User: The target is a PTS EIIA type-2 domain-containing protein from Bacillales.

Target sequence: MLKSMLTKETVVVEDTCDTWQNAVLKAGELLKNTGAIEESYITAMAESVEKNGPYMVIAPGIALLHARPEDGVNEACMSLQVLKNGVSFGHKERDPVTLAFAFGAVDAKLHLQALQQLMELFNDEERLTKLKNCENVEEALVLLNE

Starting minibinder sequence: PPSEEEEEEERERERERRRMMREIVNEVYEIVLQLYFGDEELGEEEEEEREEIEEMHEEIYGKFQ

All structures and binding effects here are computed predictions rather than experimental measurements. What does the binder mutation Ile24→Glu do?

Advisor: The design is predicted to bind far worse. Ile24, in the binder's first helix, rests against the target's Ile58, Ala59 and Met119, whereas the glutamate variant has no reliable placement on the target. Burying a negative charge in this nonpolar patch is probably costly. The starting design stays.

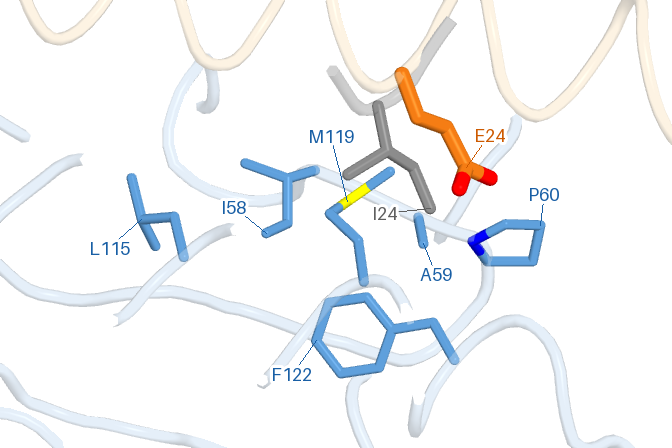
Ile24→Glu near target Ile58, Ala59 and Met119, with the old side chain gray, the new one orange and target residues blue. Only one of the repeated predictions is pictured each time, with dashes for its possible hydrogen bonds; the text goes by what most predictions agree on, which may be fewer bonds.

User: What about Ile24→Lys + Glu27→Asp + Leu35→Lys?

Advisor: The modelled interface deteriorates sharply, leaving no trustworthy bound arrangement. Along the first helix, Glu27 originally forms a salt bridge with target Arg94, and Leu35 lies against target His66 and Arg68. A charge at 24, a shorter acid at 27 and a lysine near Arg68 could each contribute. None is kept.

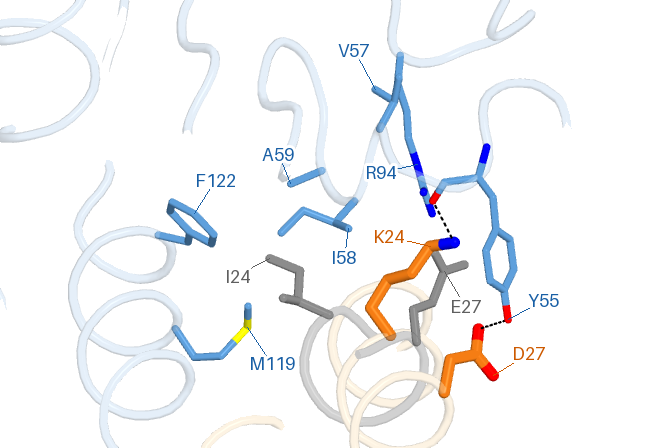
Ile24→Lys + Glu27→Asp, with target Ile58, Ala59, Arg94 and Met119.

User: How does Ile24→Met + Glu27→Lys + Phe37→Arg fare?

Advisor: It is predicted to bind worse and is dropped. Met24 keeps the isoleucine's partners and also reaches target Phe122. Lys27 leans on target Ile58 but gives up the salt bridge to Arg94, and Arg37 loses the phenylalanine's contact with target Ala108. Those losses may outweigh the methionine's reach, though the mutations are not separated.

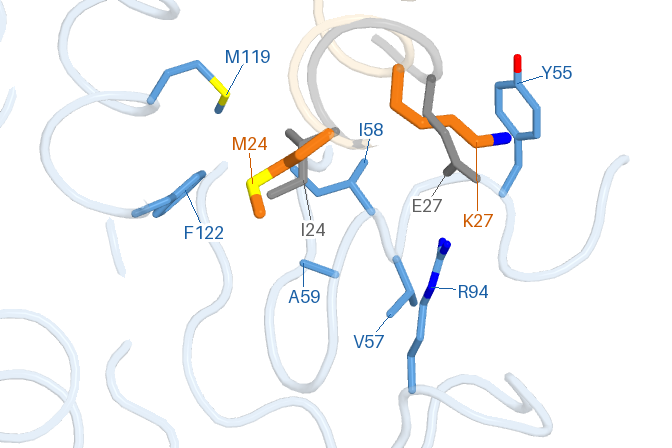
Ile24→Met + Glu27→Lys, with target Ile58, Arg94, Met119 and Phe122.

User: And Phe37→Leu + Met56→Lys + Phe64→Asn?

Advisor: Predicted binding is far worse, and the complex cannot be modelled with confidence. In the original second helix, Met56 lies against target Lys109 and Leu112, and Phe64 against target Met119 and Asn123. Making both polar, with a positive charge near Lys109, plausibly weakens the packing, and losing the ring at 37 may add to that. The starting design remains the best so far.

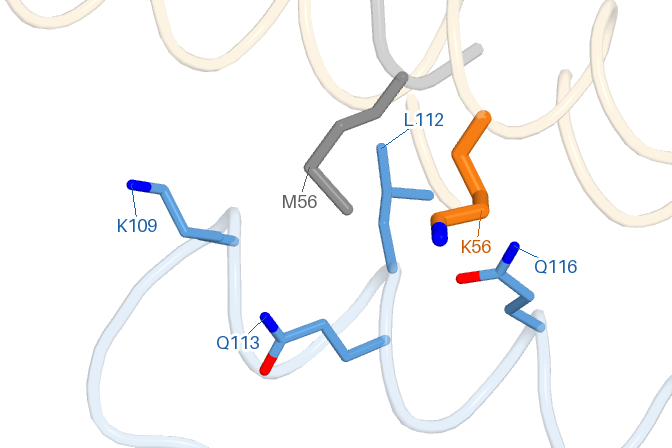
Met56→Lys laid onto the earlier design's pose, near target Lys109, Leu112 and Gln116.

User: The next step is Glu23→Gln + Glu27→Asn + Tyr36→Asp. What happens?

Advisor: The modelled interface deteriorates, so these are discarded. Binder position 23 only grazes target Arg94 either way. Asn27 trades the salt bridge for contact with target Ile58, including a hydrogen bond to its backbone. Asp36 still touches target Ala108 and hydrogen-bonds to His111, but lacks the tyrosine's packing against Pro69, Asp107 and His111. Binder Val32 also loses target His111 and Leu112. The hydrogen bonds may not make up for the missing ring and salt bridge.

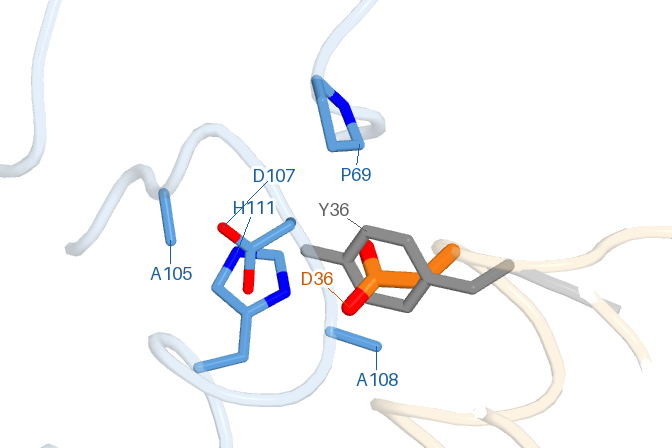
Tyr36→Asp among target Pro69, Asp107, Ala108 and His111.

User: What does Glu52→Pro do alone?

Advisor: This variant is predicted to bind worse. Glu52, in the second helix, forms a salt bridge with target Lys109, while proline makes no lasting contact. Proline also lacks the backbone hydrogen that a helix uses for bonding, so both the lost charge pair and helix strain are plausible causes. Glu52 stays.

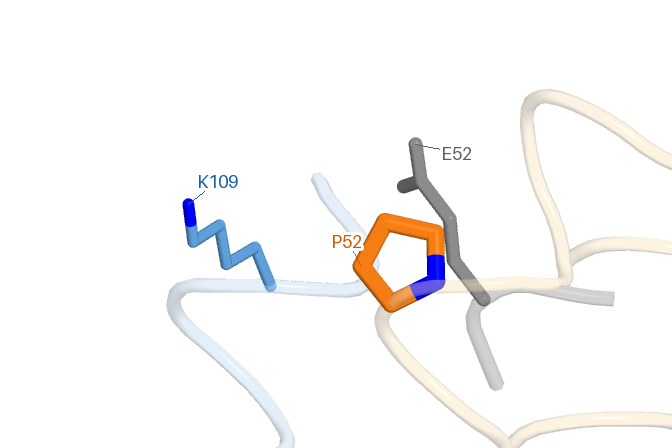
Glu52→Pro beside target Lys109.

User: How about Ile31→Val + Phe37→Tyr + Lys63→Ile?

Advisor: Predicted binding is about the same. Val31 still meets target Tyr55 and His66, Tyr37 still meets target Ala108, and position 63 only brushes target Gln116 with either side chain. The conservative replacements at 31 and 37 seem tolerated in this combination, but nothing is carried forward.

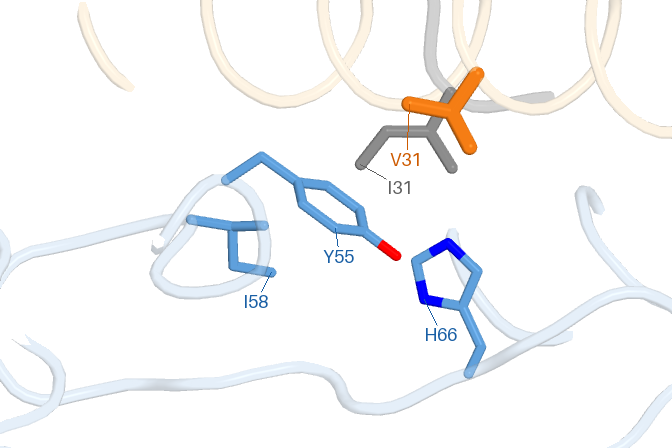
Ile31→Val with target Tyr55, Ile58 and His66.

User: What comes of Phe64→Tyr?

Advisor: The modelled interface improves, making this the best design so far. At the end of the second helix, Tyr64 lies against target Met119 and Asn123 just as phenylalanine does. A ring with a hydroxyl may suit this partly polar spot, but the unchanged contacts do not explain the gain. Tyr64 is carried forward.

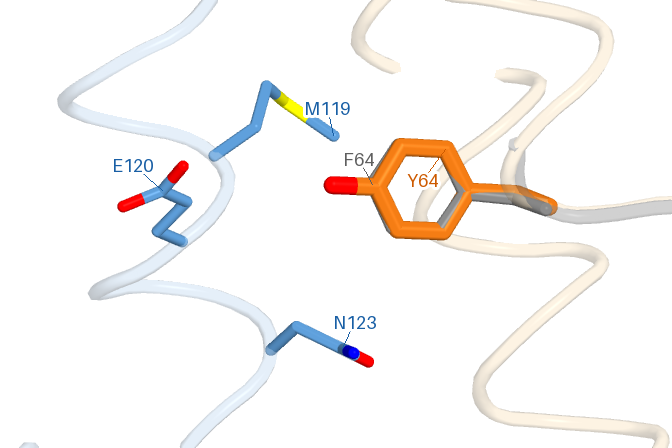
Phe64→Tyr with target Met119, Glu120 and Asn123.

User: On that design, what does Val25→Leu + Glu48→Arg do?

Advisor: It is predicted to bind better, and both mutations are kept. Leu25, in the first helix, touches target Met119 as valine does, while position 48 in the second helix has no stable target contact before or after. Binder Tyr29 now reaches target Leu112 and binder Ile60 reaches Met119, while Val32 and Ile24 lose those respective partners. The larger leucine may rearrange the nonpolar packing, but neither mutation can be credited alone.

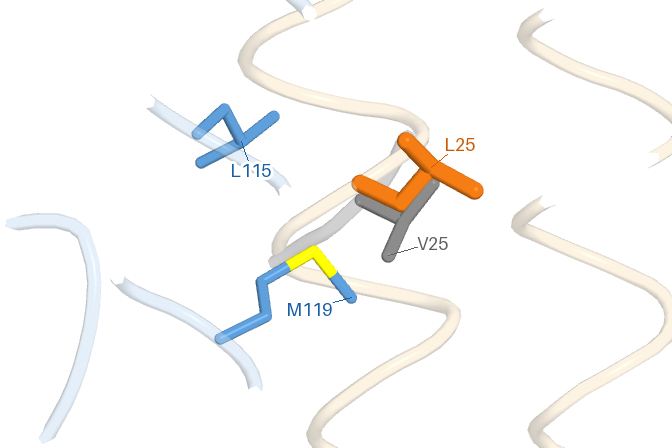
Val25→Leu with target Leu115 and Met119.

User: And Met21→Leu + Ile60→Gln?

Advisor: The modelled interface deteriorates greatly, and the pair is dropped. Leu21 retains the methionine's partners, target Met119, Phe122 and Asn123. Gln60 keeps target Gln116 but loses Met119, and binder Tyr29 comes away from target Leu112. A polar amide at 60 may suit this surface poorly, or branched leucine may fit less well than flexible methionine.

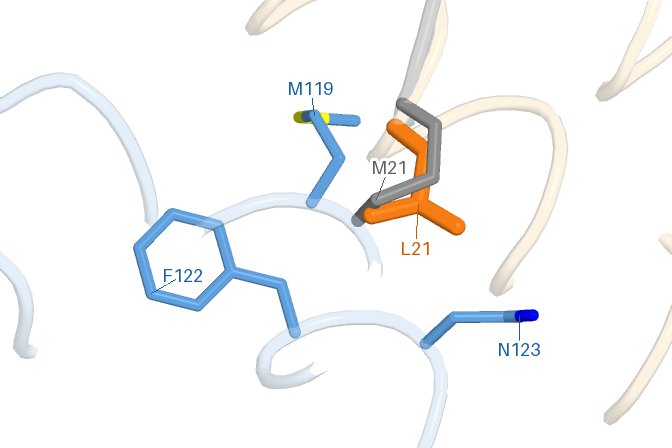
Met21→Leu with target Met119, Phe122 and Asn123.

User: What is the effect of Pro1→Asn?

Advisor: Predicted binding is essentially unchanged. Neither residue holds onto the target from this loop at the binder's start. The salt bridge between binder Glu52 and target Lys109 disappears without evident cost, suggesting that the earlier proline at 52 does more than remove a charge. Pro1 stays.

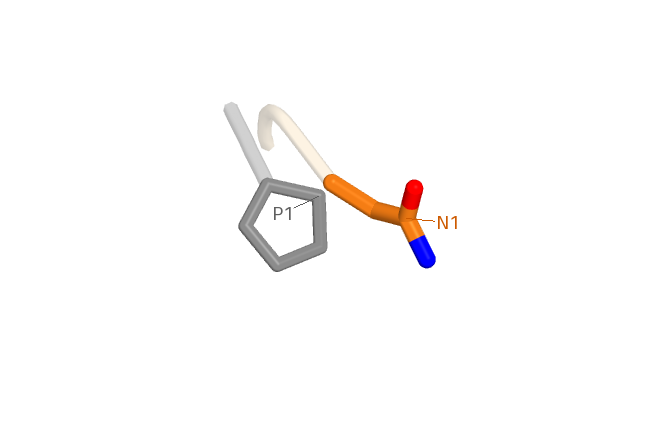
Pro1→Asn, with no target residue close enough to be drawn.

User: How does Val28→Ala + Leu35→Arg turn out?

Advisor: It is predicted to bind far worse, with no dependable bound structure. In the best design so far, Val28 sits against target Ile58 and Leu115, and Leu35 against target Arg68. Alanine could leave a gap in the nonpolar packing, and arginine could repel Arg68. Neither is kept.

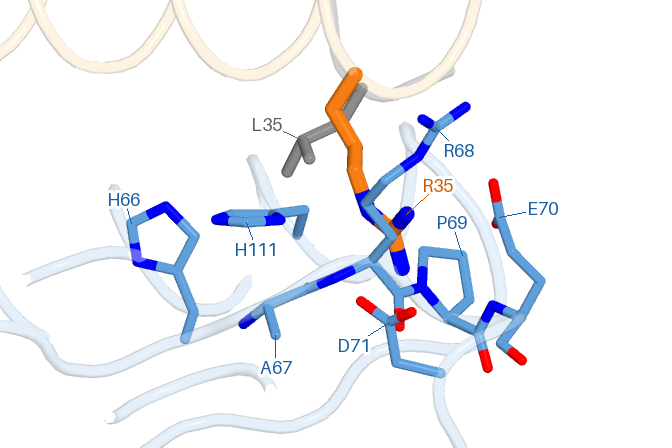
Leu35→Arg laid onto the earlier design's pose, near target His66, Arg68 and Pro69.

User: What about Val28→Ile + Asp39→Gly + Gly62→Ala?

Advisor: This step also makes predicted binding far worse and is discarded. Ile28 keeps the valine's partners and adds target Met119, but binder Ile24 loses target Ile58, and binder Tyr29 and Ile53 lose target Leu112. Positions 39, in the loop, and 62, in the second helix, make no steady contact with the target either way. Crowding at 28 or a change in how the helices sit together could be responsible.

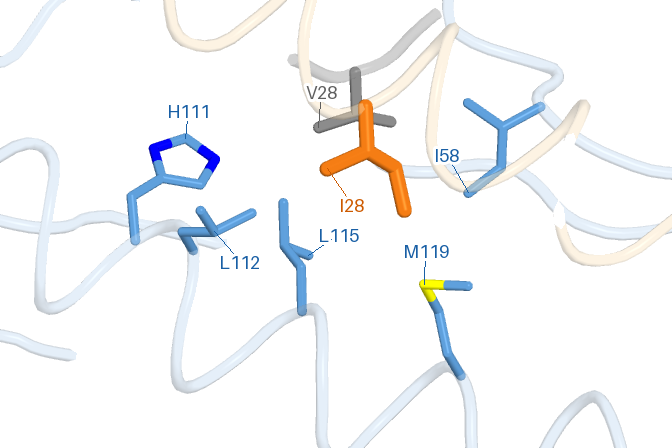
Val28→Ile with target Ile58, Leu115 and Met119.

User: What happens with Arg17→His + Met21→Ile + Glu52→Gln?

Advisor: There is a large deterioration in the modelled interface. His17, in the first helix, hydrogen-bonds to target Asn123 and Glu125 but lacks the arginine's salt bridge to Glu125. Gln52 likewise replaces a salt bridge with a hydrogen bond to target Lys109. Ile21 keeps target Met119 and Phe122 but loses Asn123. Weaker charge pairing and a branched side chain at 21 may both matter, and the set is dropped.

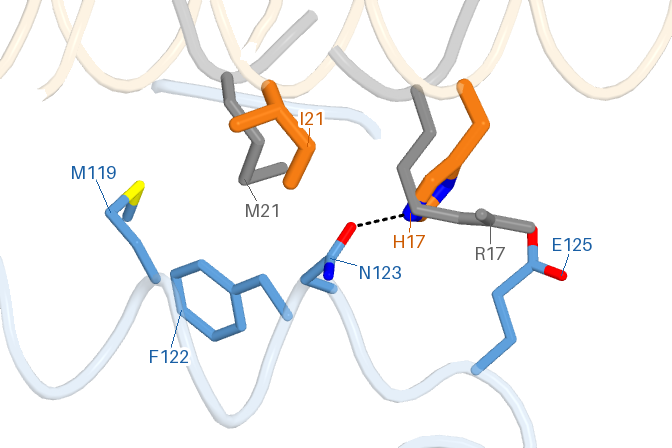
Arg17→His + Met21→Ile with target Met119, Phe122, Asn123 and Glu125.

User: And Arg17→Ser + Ile24→Met + Ile53→Met?

Advisor: The design is predicted to bind worse, so none is retained. Ser17 hydrogen-bonds to target Asn123 but no longer reaches Glu125. Met24 keeps target Ile58 and exchanges Ala59 for Phe122, while Met53 preserves the isoleucine's contacts with target Ala108, Lys109 and Leu112. The missing salt bridge is a plausible cause, though the methionines may contribute.

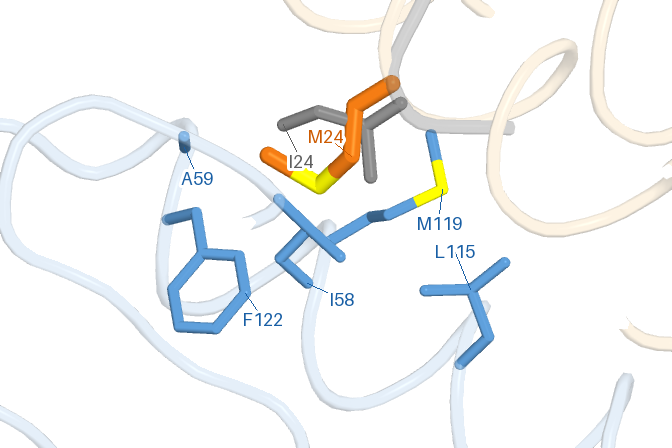
Ile24→Met with target Ile58, Ala59 and Phe122.

User: What does Arg17→Thr + Ile24→Arg + Ile31→Lys give?

Advisor: The modelled interface deteriorates severely. Thr17 loses target Glu125 and only skims Asn123. Arg24 touches target Met119 instead of Ile58 and Ala59, and Lys31 gives up the isoleucine's contacts with target Tyr55 and His66. Charged side chains seem poor substitutes at these packing positions, consistent with the earlier glutamate and lysine at 24. The best design so far stands.

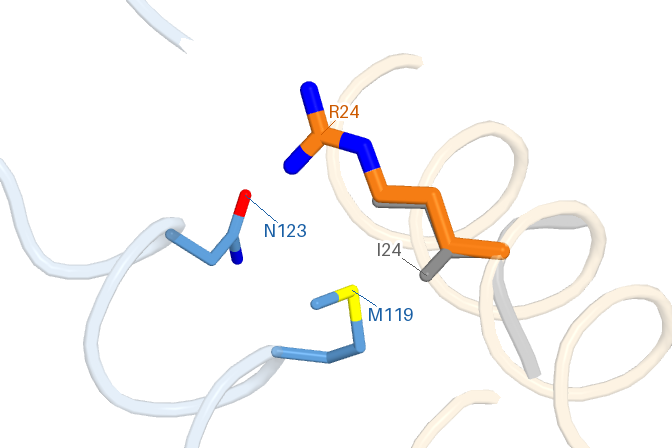
Ile24→Arg with the old binder laid onto the new pose, near target Met119 and Asn123.

User: How about Leu25→Gln + Ile31→Ala?

Advisor: Far worse binding is predicted, and both are dropped. Gln25 still touches target Met119, but brings a polar group to a nonpolar partner. Ala31 loses target Tyr55 and scarcely reaches His66. Since valine keeps both contacts in an earlier step, alanine may be too small, although its effect is not isolated here.

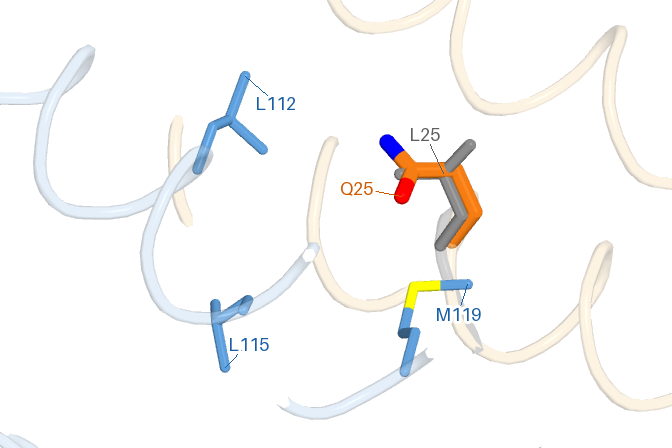
Leu25→Gln with target Leu112, Leu115 and Met119.

User: What does Ile53→Val do?

Advisor: The modelled interface holds about level. In the second helix, the shorter valine keeps target Ala108 and Lys109 but no longer reaches Leu112, so that contact appears dispensable. The best design so far keeps Ile53.

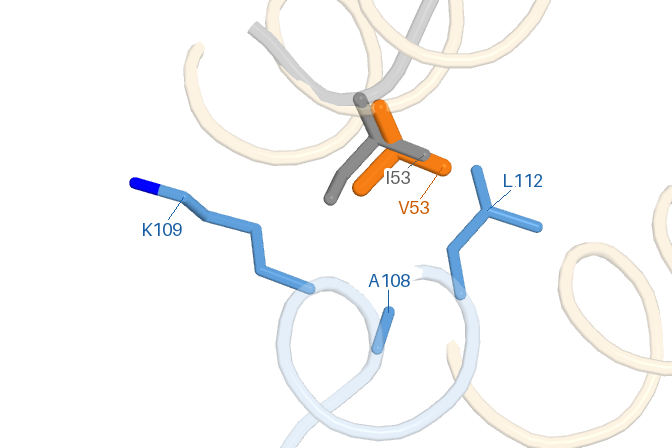
Ile53→Val with target Ala108, Lys109 and Leu112.

User: And Val32→Ile + Ile53→Val + His57→Tyr?

Advisor: This combination is predicted to bind better, and all three are kept. Ile32, in the first helix, retains target Ala108 and His111 and adds Leu112. Val53 again loses Leu112, while Tyr57 lightly brushes it, where histidine has no stable target contact. Binder Ile60 also gains Leu112 as Tyr29 loses it. Because Ile53→Val alone changes little, the gain probably involves Ile32, Tyr57 or both, perhaps through a closer fit around target Leu112.

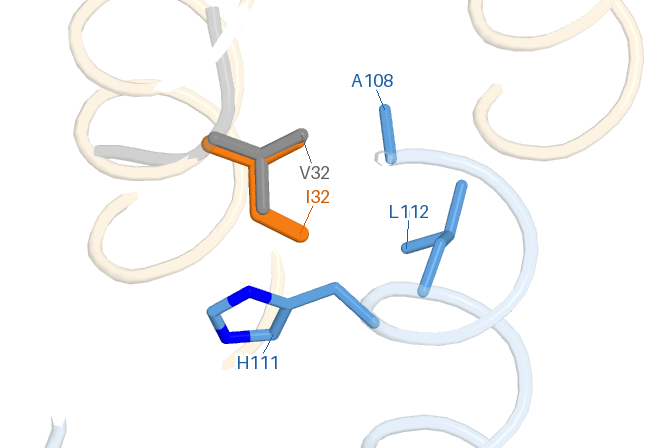
Val32→Ile with target Ala108, His111 and Leu112.

User: Which design is best overall, and what does this target want from a binder?

Advisor: The best carries Val25→Leu + Val32→Ile + Glu48→Arg + Ile53→Val + His57→Tyr + Phe64→Tyr. It is predicted to bind far better than the starting design, with a confidently modelled interface.

Final sequence: PPSEEEEEEERERERERRRMMREILNEVYEIILQLYFGDEELGEEEEREREEVEEMYEEIYGKYQ

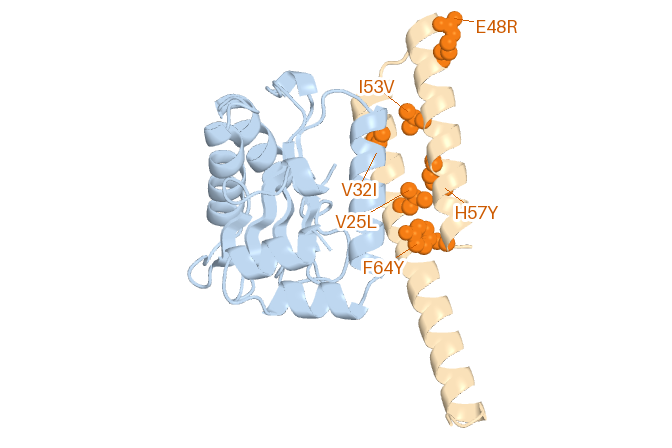
The whole final complex, with the target pale blue, the binder pale orange and side chains that differ from the start as orange spheres.

The predictions favor a largely nonpolar face spanning both binder helices. On the first, Met21, Ile24, Leu25 and Val28 cover the target patch formed by Ile58, Ala59, Leu115, Met119 and Phe122. Isoleucine or valine at 31 meets target Tyr55 and His66, and Leu35 meets target Arg68. Binder Ile32, Tyr36 and an aromatic ring at 37 gather around target Ala108, with Tyr36 also hydrogen-bonding to target His111.

On the second helix, they favor nonpolar side chains at 53, 56 and 60, along the target helix running from Ala108 past Met119. Tyrosine is preferred to phenylalanine at 64, the only gain traced to a single mutation. Around this face, binder Arg17, Glu27 and Glu52 pair with target Glu125, Arg94 and Lys109 respectively, though the last pairing seems less important.

The predictions most directly disfavor glutamate at 24 and proline at 52. Combined mutations also suggest avoiding charged or strongly polar replacements in the nonpolar face, alanine at 28 or 31, branched replacements for Met21, and loss of the Tyr36 ring or the salt bridges at 17 and 27. Extra bulk is not reliably helpful: larger side chains at 25 and 32 accompany predicted gains, while isoleucine at 28 accompanies a large loss, so size probably has to match each site.